Researcher: The target is a helix-turn-helix domain protein from Pelotomaculum sp. PtaB.Bin104: MGKKLTVSMARKEFFNNLVSEWSLYEAIKRKRLPAVHIGRRVLLDEDSLRIWWERQQEDSVKQTESIGYGKIRRIQ

The starting antibody Fv, numbered sequentially along each chain, is: VH: QVQLQQSGADLVRPGASVKLSCTASGFTFTNYPIHWVKQRPEQGLEWIGRIYLKKGETKYAPKFQDKATLTADTSSNTAYLQLSSLTSEDTAVYYCGRGLAIYSWGQGTTLTVSS VL: DIVMTQSQKLMSTSVGDRVSITCKASQIIDPFLAWYQQKPGQSPKPLIYLASIRHTGVPDRFTGSGSGTDFTLTINNVQSDDLADYFCLQLYSSSYTFGAGTKLELK

Structure prediction before any mutation:
Amino acid sequence: MGKKLTVSMARKEFFNNLVSEWSLYEAIKRKRLPAVHIGRRVLLDEDSLRIWWERQQEDSVKQTESIGYGKIRRIQ
Amino acid sequence: QVQLQQSGADLVRPGASVKLSCTASGFTFTNYPIHWVKQRPEQGLEWIGRIYLKKGETKYAPKFQDKATLTADTSSNTAYLQLSSLTSEDTAVYYCGRGLAIYSWGQGTTLTVSS
Amino acid sequence: DIVMTQSQKLMSTSVGDRVSITCKASQIIDPFLAWYQQKPGQSPKPLIYLASIRHTGVPDRFTGSGSGTDFTLTINNVQSDDLADYFCLQLYSSSYTFGAGTKLELK
Repeated sequence: MGKKLTVSMARKEFFNNLVSEWSLYEAIKRKRLPAVHIGRRVLLDEDSLRIWWERQQEDSVKQTESIGYGKIRRIQ
Repeated sequence: QVQLQQSGADLVRPGASVKLSCTASGFTFTNYPIHWVKQRPEQGLEWIGRIYLKKGETKYAPKFQDKATLTADTSSNTAYLQLSSLTSEDTAVYYCGRGLAIYSWGQGTTLTVSS
Repeated sequence: DIVMTQSQKLMSTSVGDRVSITCKASQIIDPFLAWYQQKPGQSPKPLIYLASIRHTGVPDRFTGSGSGTDFTLTINNVQSDDLADYFCLQLYSSSYTFGAGTKLELK
């Protein structure tokens, strides 16, 4: 369990402003990013965000590997 | 493709030490925690600890704090589990696993401690 | 230490049934729970992370649910391939703990 973040704080502190708040709300709605809704407020836990994000990166790496990334690098 | 390749089965005497290895490929080795998990025959899984080089963290379950030592070699992308003062209770399969939620697992190393 | 209790050590079922495997934590941990499947002679295979999110490739007949201290892995339309041991894992604290496991077998 970690620090509680608003979507604005997560964008700034976790993502270094490299993603939009829209993208984070879409991830909560569409990609199962865990969040707690208290009225209009949406809160994220930093640790659950980190676990979720690590899994997203894993899927991206596997996709890159399947297109032959490592084989291109072995041209000797 | 993510792979964790573990060292082969080992047979050792009580009182000795052993060092089990887990060699990683297909990912940036230092960016993910590497966990070690023990499974005795017909028993459940026990979390031993993890090493997480990016965070400079090595963590142990209390039960294994005096039994296990976790190290890593970034030049070979290999994590190690050293077990000391071996007894028959250390006979088990040992797994390494990658990630905060442990979602990639090695094939396991069978350790047998016998006189 | 956070104790994870899987009170069902052994469950007998039939192909096509719905089965619910429970896991109870000694404190509130949600959503920091994972589920694993393990067949004899194999490494554990991830099923569910963050209590309810299926890993890529896991059939949708596997559903994780629960909150607070009480968590459930539900297997709908059980197949013979689902016969395995099932473990929960808490990752709330820095010191992870597994449940003792639940074996699922055919009647």

Where does it sit?

Modeller: Mainly along the target's helical stretch from D47 to D59, with loop residues M1, R32, P34 and D45 alongside. Hydrophobic I51 and W52 lie among charged side chains. All structures and outcomes here are computed, with no experimental backing.

Researcher: Is the design with heavy G26S and light Y49M a downgrade?

Modeller: Yes, a large predicted downgrade, with no reliable placement on the target. Heavy G26 has no steady contact, but light Y49, a framework residue, lies against target R55. Losing that ring may matter, though either replacement could be responsible.

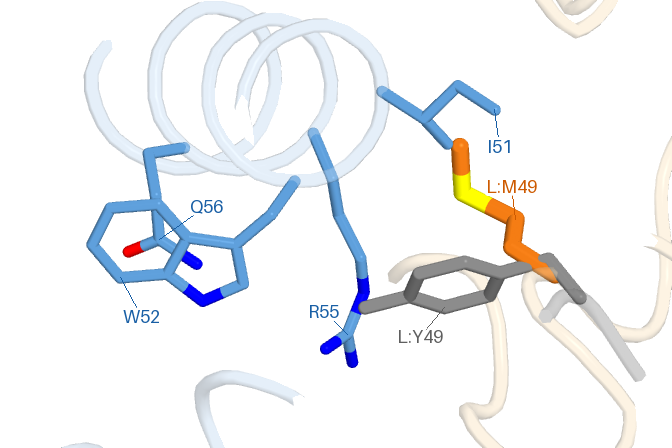
Light Y49M near target I51, W52 and R55, with old side chains gray, new ones orange and target residues blue. In every panel, a dashed line is a polar contact in that particular model; only those that persist from model to model count as bonds in the text.

Researcher: Would heavy P33D with light S52R make the binder better?

Modeller: Probably, yes, by a large predicted margin. In CDR-H1, heavy P33 only grazes target E54, whereas aspartate forms a salt bridge with target R50, despite E54's nearby negative charge. Light 52, in CDR-L2, loses its hydrogen bonds to target R32, so the bridge is the likelier source of the gain. This design becomes the baseline.

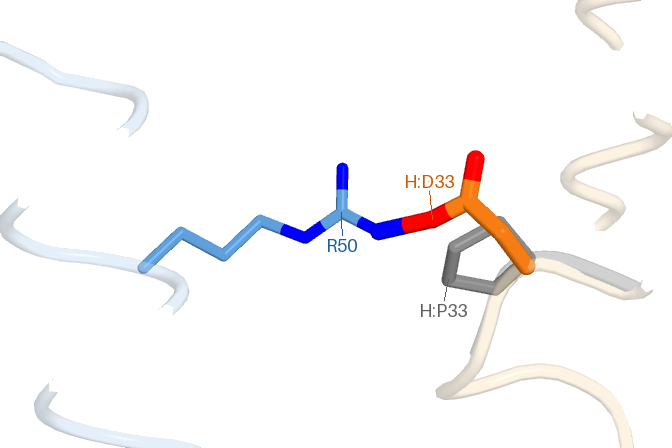
Heavy P33D beside target R50, with the old binder laid onto the new pose.

Researcher: Do heavy F29I, heavy Y32L and light T56R improve binding, or are they a liability?

Modeller: A predicted liability. Heavy Y32 rests against target E54, and leucine loses that contact. Light 56 trades a hydrogen bond to target D59 for glancing contacts with D59, K62 and S66. Heavy 29 has no steady contact either way.

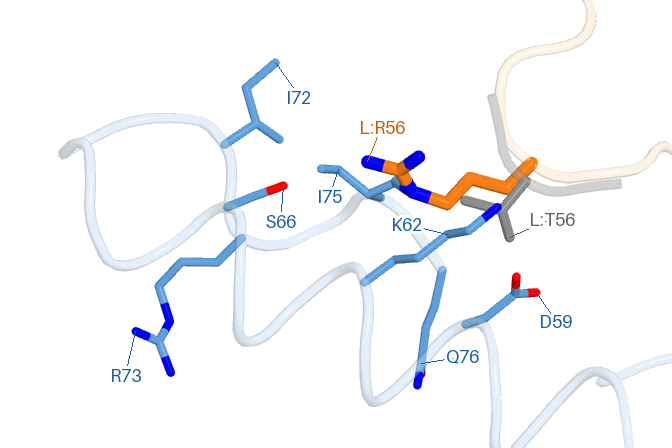
Light T56R near target D59, K62 and S66.

Researcher: What's the verdict on heavy F29I, heavy T58I and light T56R?

Modeller: Favorable: stronger predicted binding, and a new baseline. Light R56 gives up threonine's hydrogen bond to target D59 and lies against K62. Neither heavy position makes steady contact, so the contacts leave the gain unexplained. The previous design shares two of these replacements, suggesting that heavy Y32L hurts, heavy T58I helps, or both.

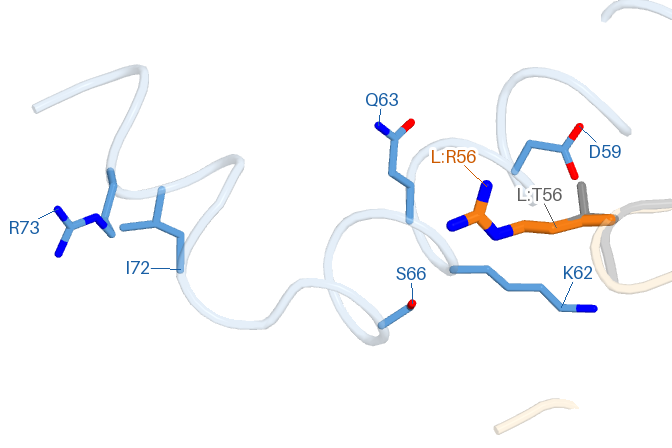
Light T56R near target D59, K62 and Q63.

Researcher: How do heavy A101I, light Y49E and light L50W affect the bound state?

Modeller: It is predicted to be severely destabilised, with no dependable pose. All three original residues touch target I51, and light L50 also reaches P34, S48 and W52. Extra bulk and a charge may fit this hydrophobic patch poorly.

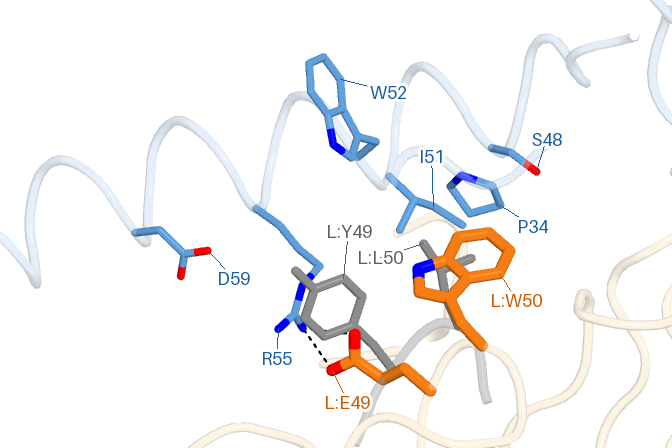
Light L50W and Y49E near target P34, I51, W52 and R55.

Researcher: Say what light Y49D, R52Q and R56K do to the interaction.

Modeller: They loosen it greatly in the prediction, leaving the placement uncertain. In the baseline, light Y49 covers target I51 and R55, light R52 makes a backbone hydrogen bond with target R32, and light R56 meets K62. Aspartate could attract target R55 but cannot supply a ring's broad surface.

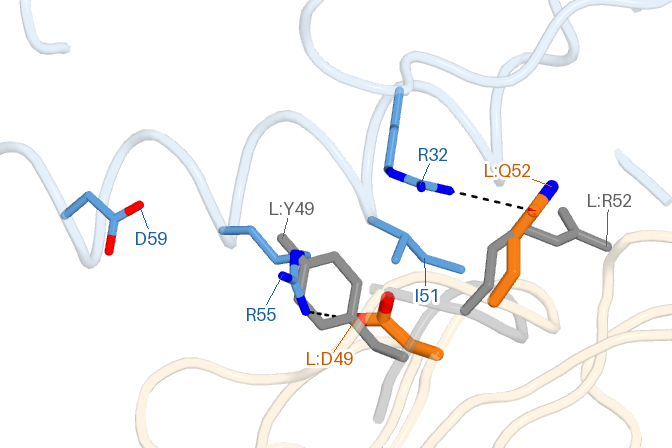
Light Y49D and R52Q near target R32, I51 and R55.

Researcher: Should heavy A101P with light L50V and R52Y count as a downgrade?

Modeller: Yes, a large predicted one, without a trustworthy pose. Proline may distort CDR-H3 where heavy A101 meets target I51, and valine has less reach than leucine toward P34 and W52. The light 52 contact with target R32 is also at stake, so no single cause stands out.

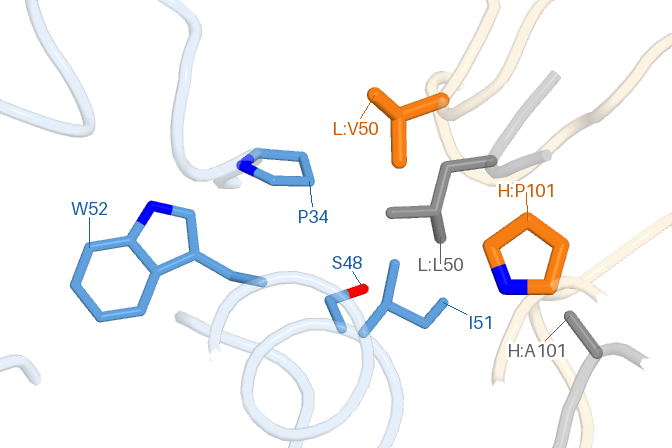
Light L50V and heavy A101P near target P34, S48, I51 and W52.

Researcher: Would light P31L and F32Q make it better?

Modeller: Probably not; predicted binding looks worse. In CDR-L1, light 31 touches target P34 with either side chain. Light F32 spreads across target M1, D45, D47 and S48, while glutamine hydrogen-bonds to D45 and S48. Those bonds may not repay the lost aromatic surface.

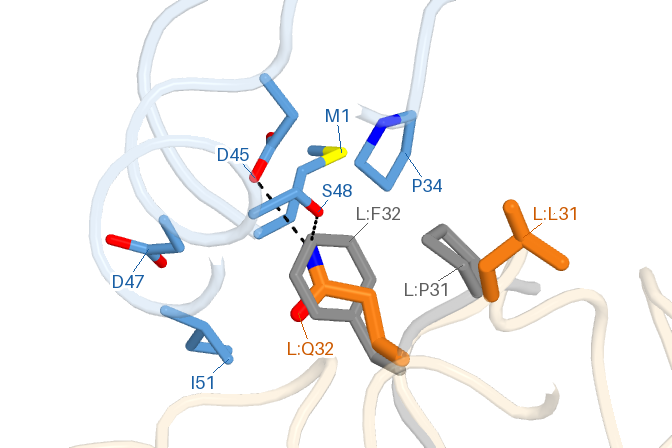
Light F32Q and P31L near target M1, P34, D45 and S48.

Researcher: Are heavy K55N and light R52D an improvement or a liability?

Modeller: A large predicted liability. Light D52 replaces the backbone hydrogen bond to target R32 with a salt bridge, and heavy 55 has no steady contact before or after. The contacts don't explain the drop, but a new charge pair evidently guarantees nothing.

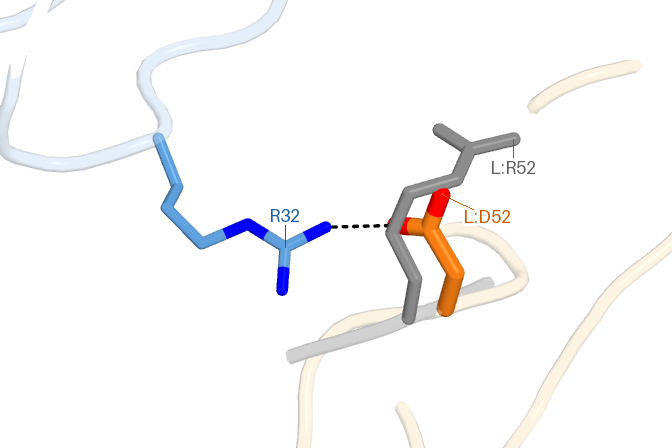
Light R52D beside target R32.

Researcher: What's the verdict on heavy Y32E and light Y49S?

Modeller: Unfavorable: much weaker predicted binding, and no convincing pose. Heavy 32 would bring a negative charge beside target E54, while serine at light 49 removes the ring covering target I51 and R55. Either could be costly.

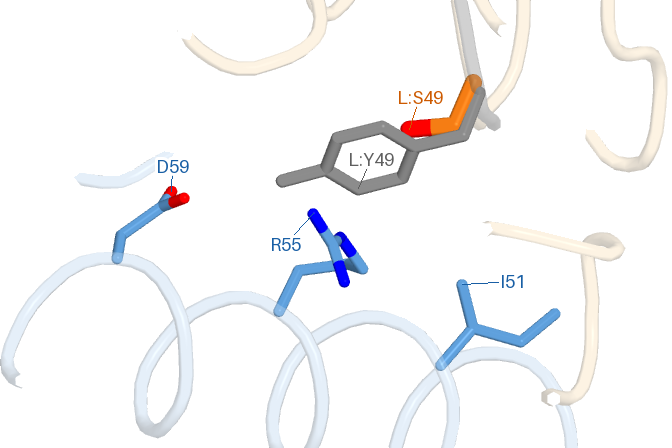
Light Y49S near target I51, R55 and D59, with the variant laid onto the earlier design's pose.

Researcher: How would you characterise the impact of heavy D33F and Y103G?

Modeller: The modelled bound state is destabilised. Phenylalanine still touches target R50 but cannot form the salt bridge. Heavy Y103, in CDR-H3, contacts target I51, E54 and R55 and hydrogen-bonds to E54; glycine merely brushes R55. Both losses plausibly contribute.

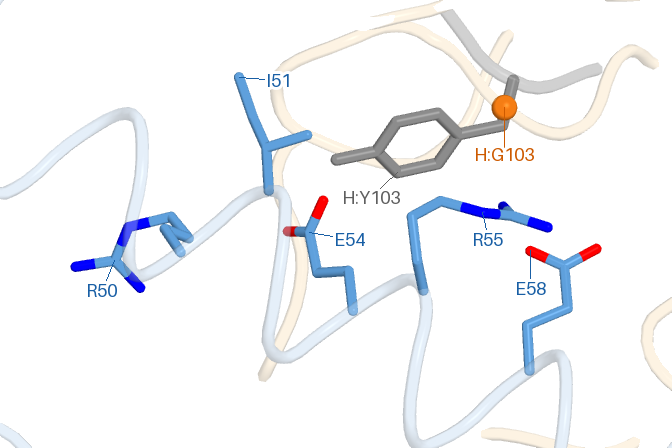
Heavy Y103G near target I51, E54 and R55.

Researcher: Say what light H55Y and L91F do to the interaction.

Modeller: They are predicted to loosen it sharply, and no pose is credible. Light H55 only skims target R55, and light L91, in CDR-L3, skims M1 and I51. Larger rings might crowd the interface, although such faint contacts explain little.

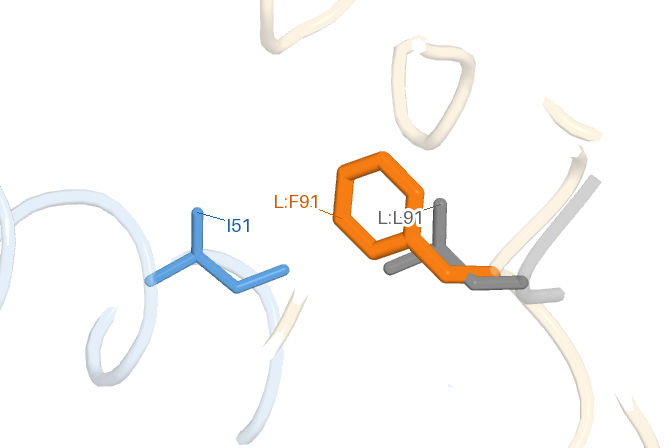
Light L91F beside target I51, with the variant laid onto the earlier design's pose.

Researcher: Is heavy Y32T with heavy L100G and light L50G a downgrade?

Modeller: Yes, a steep predicted downgrade, with the placement unresolved. Heavy L100 sits against target D47, R50 and I51, and light L50 also contacts I51. Two glycines strip away much of that hydrophobic cover, while threonine removes the ring beside target E54.

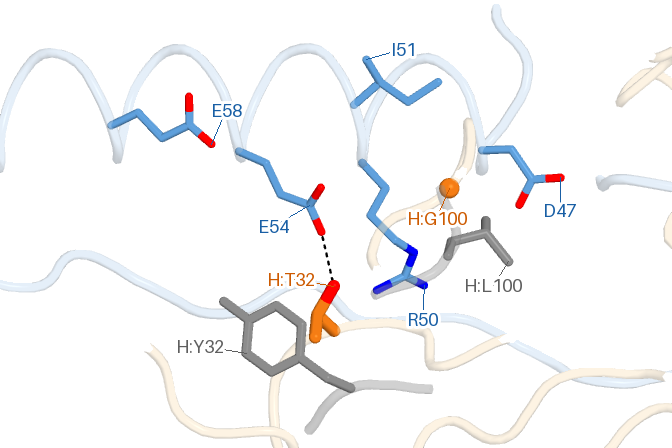
Heavy L100G and Y32T near target D47, R50, I51 and E54.

Researcher: Would heavy N31Y, heavy L100G and light Y92P make it better?

Modeller: Probably not; the prediction is far worse and gives no reliable pose. Heavy N31 scarcely reaches target E54, but heavy L100's side chain is removed again. Light Y92 lies against target M1 and shares a backbone hydrogen bond with it, which proline, lacking an amide hydrogen, could disrupt.

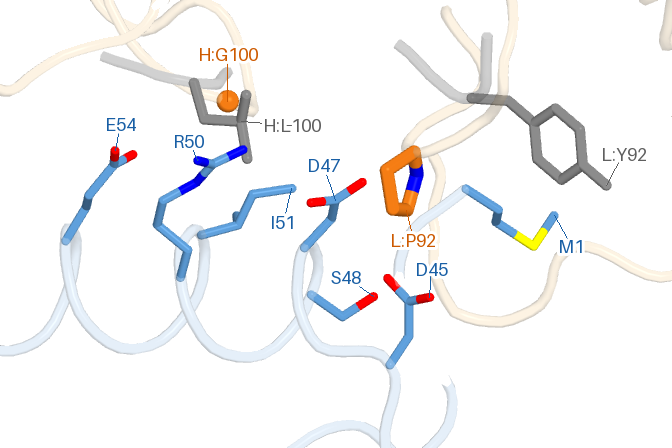
Heavy L100G and light Y92P near target M1, D47, R50 and I51.

Researcher: Do light R52K and H55Y help or hinder?

Modeller: They hinder predicted binding. Tyrosine makes fuller contact with target R55, but lysine loses the backbone hydrogen bond to target R32, and light L50 loses touch with P34. A pose survives here, hinting that light L91F contributes to the earlier collapse with H55Y.

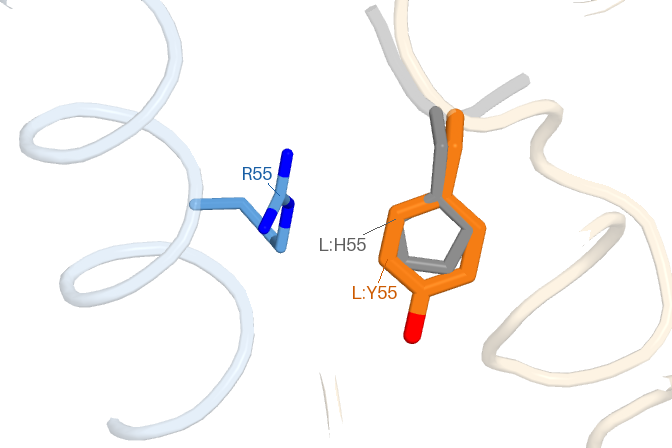
Light H55Y beside target R55.

Researcher: What's the verdict on light R52S and I53L?

Modeller: Unfavorable: much weaker predicted binding. Serine makes no steady contact where arginine has its backbone hydrogen bond to target R32, while light 53 touches R32 either way. Even a new salt bridge between light R56 and target D59 does not compensate. Arginine may help shape CDR-L2, though no design changes it alone.

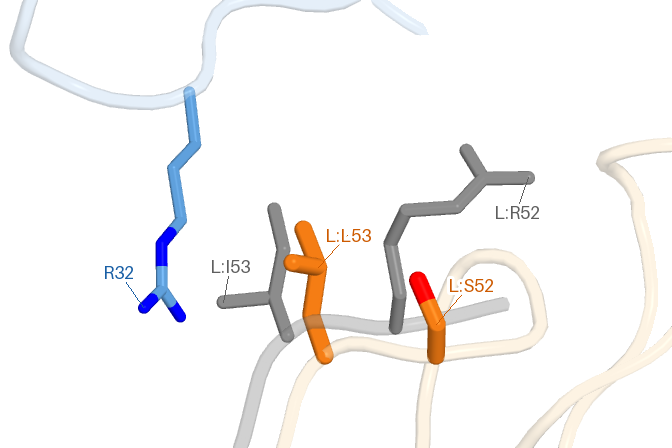
Light I53L and R52S beside target R32.

Researcher: Which design is best overall?

Modeller: The baseline carrying heavy F29I, P33D and T58I with light S52R and T56R. It is predicted to bind far better than the start, with moderate confidence in its interface: VH: QVQLQQSGADLVRPGASVKLSCTASGFTITNYDIHWVKQRPEQGLEWIGRIYLKKGEIKYAPKFQDKATLTADTSSNTAYLQLSSLTSEDTAVYYCGRGLAIYSWGQGTTLTVSS VL: DIVMTQSQKLMSTSVGDRVSITCKASQIIDPFLAWYQQKPGQSPKPLIYLARIRHRGVPDRFTGSGSGTDFTLTINNVQSDDLADYFCLQLYSSSYTFGAGTKLELK

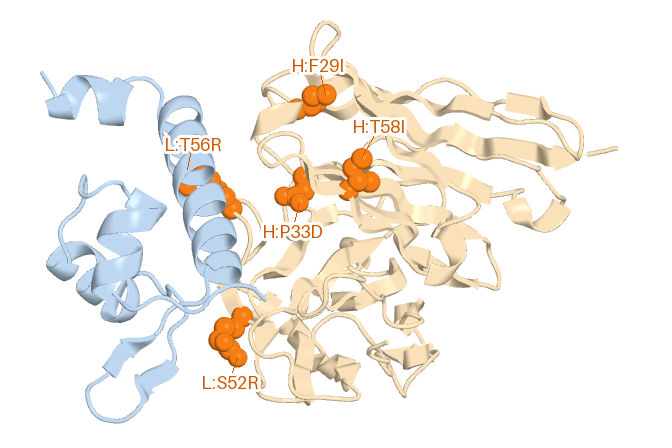
The whole final complex, target pale blue and binder pale orange, with side chains that differ from the start as orange spheres.

Researcher: What does this target want from a binder?

Modeller: The predictions favor hydrophobic cover around target I51: leucines at heavy 100 and light 50, a small alanine at heavy 101, and tyrosines at light 49 and heavy 103. They favor further rings at heavy 32 against target E54, light 32 across D45, D47 and S48, and light 92 against M1.

Around that core, they favor heavy D33 paired with target R50, heavy R98 paired with target E58, and arginines at light 52 and 56. They argue against stripping the leucines, crowding target I51, or trading rings for small or polar side chains, even when a new hydrogen bond results. Since replacements always come in groups, each position's preference remains an inference.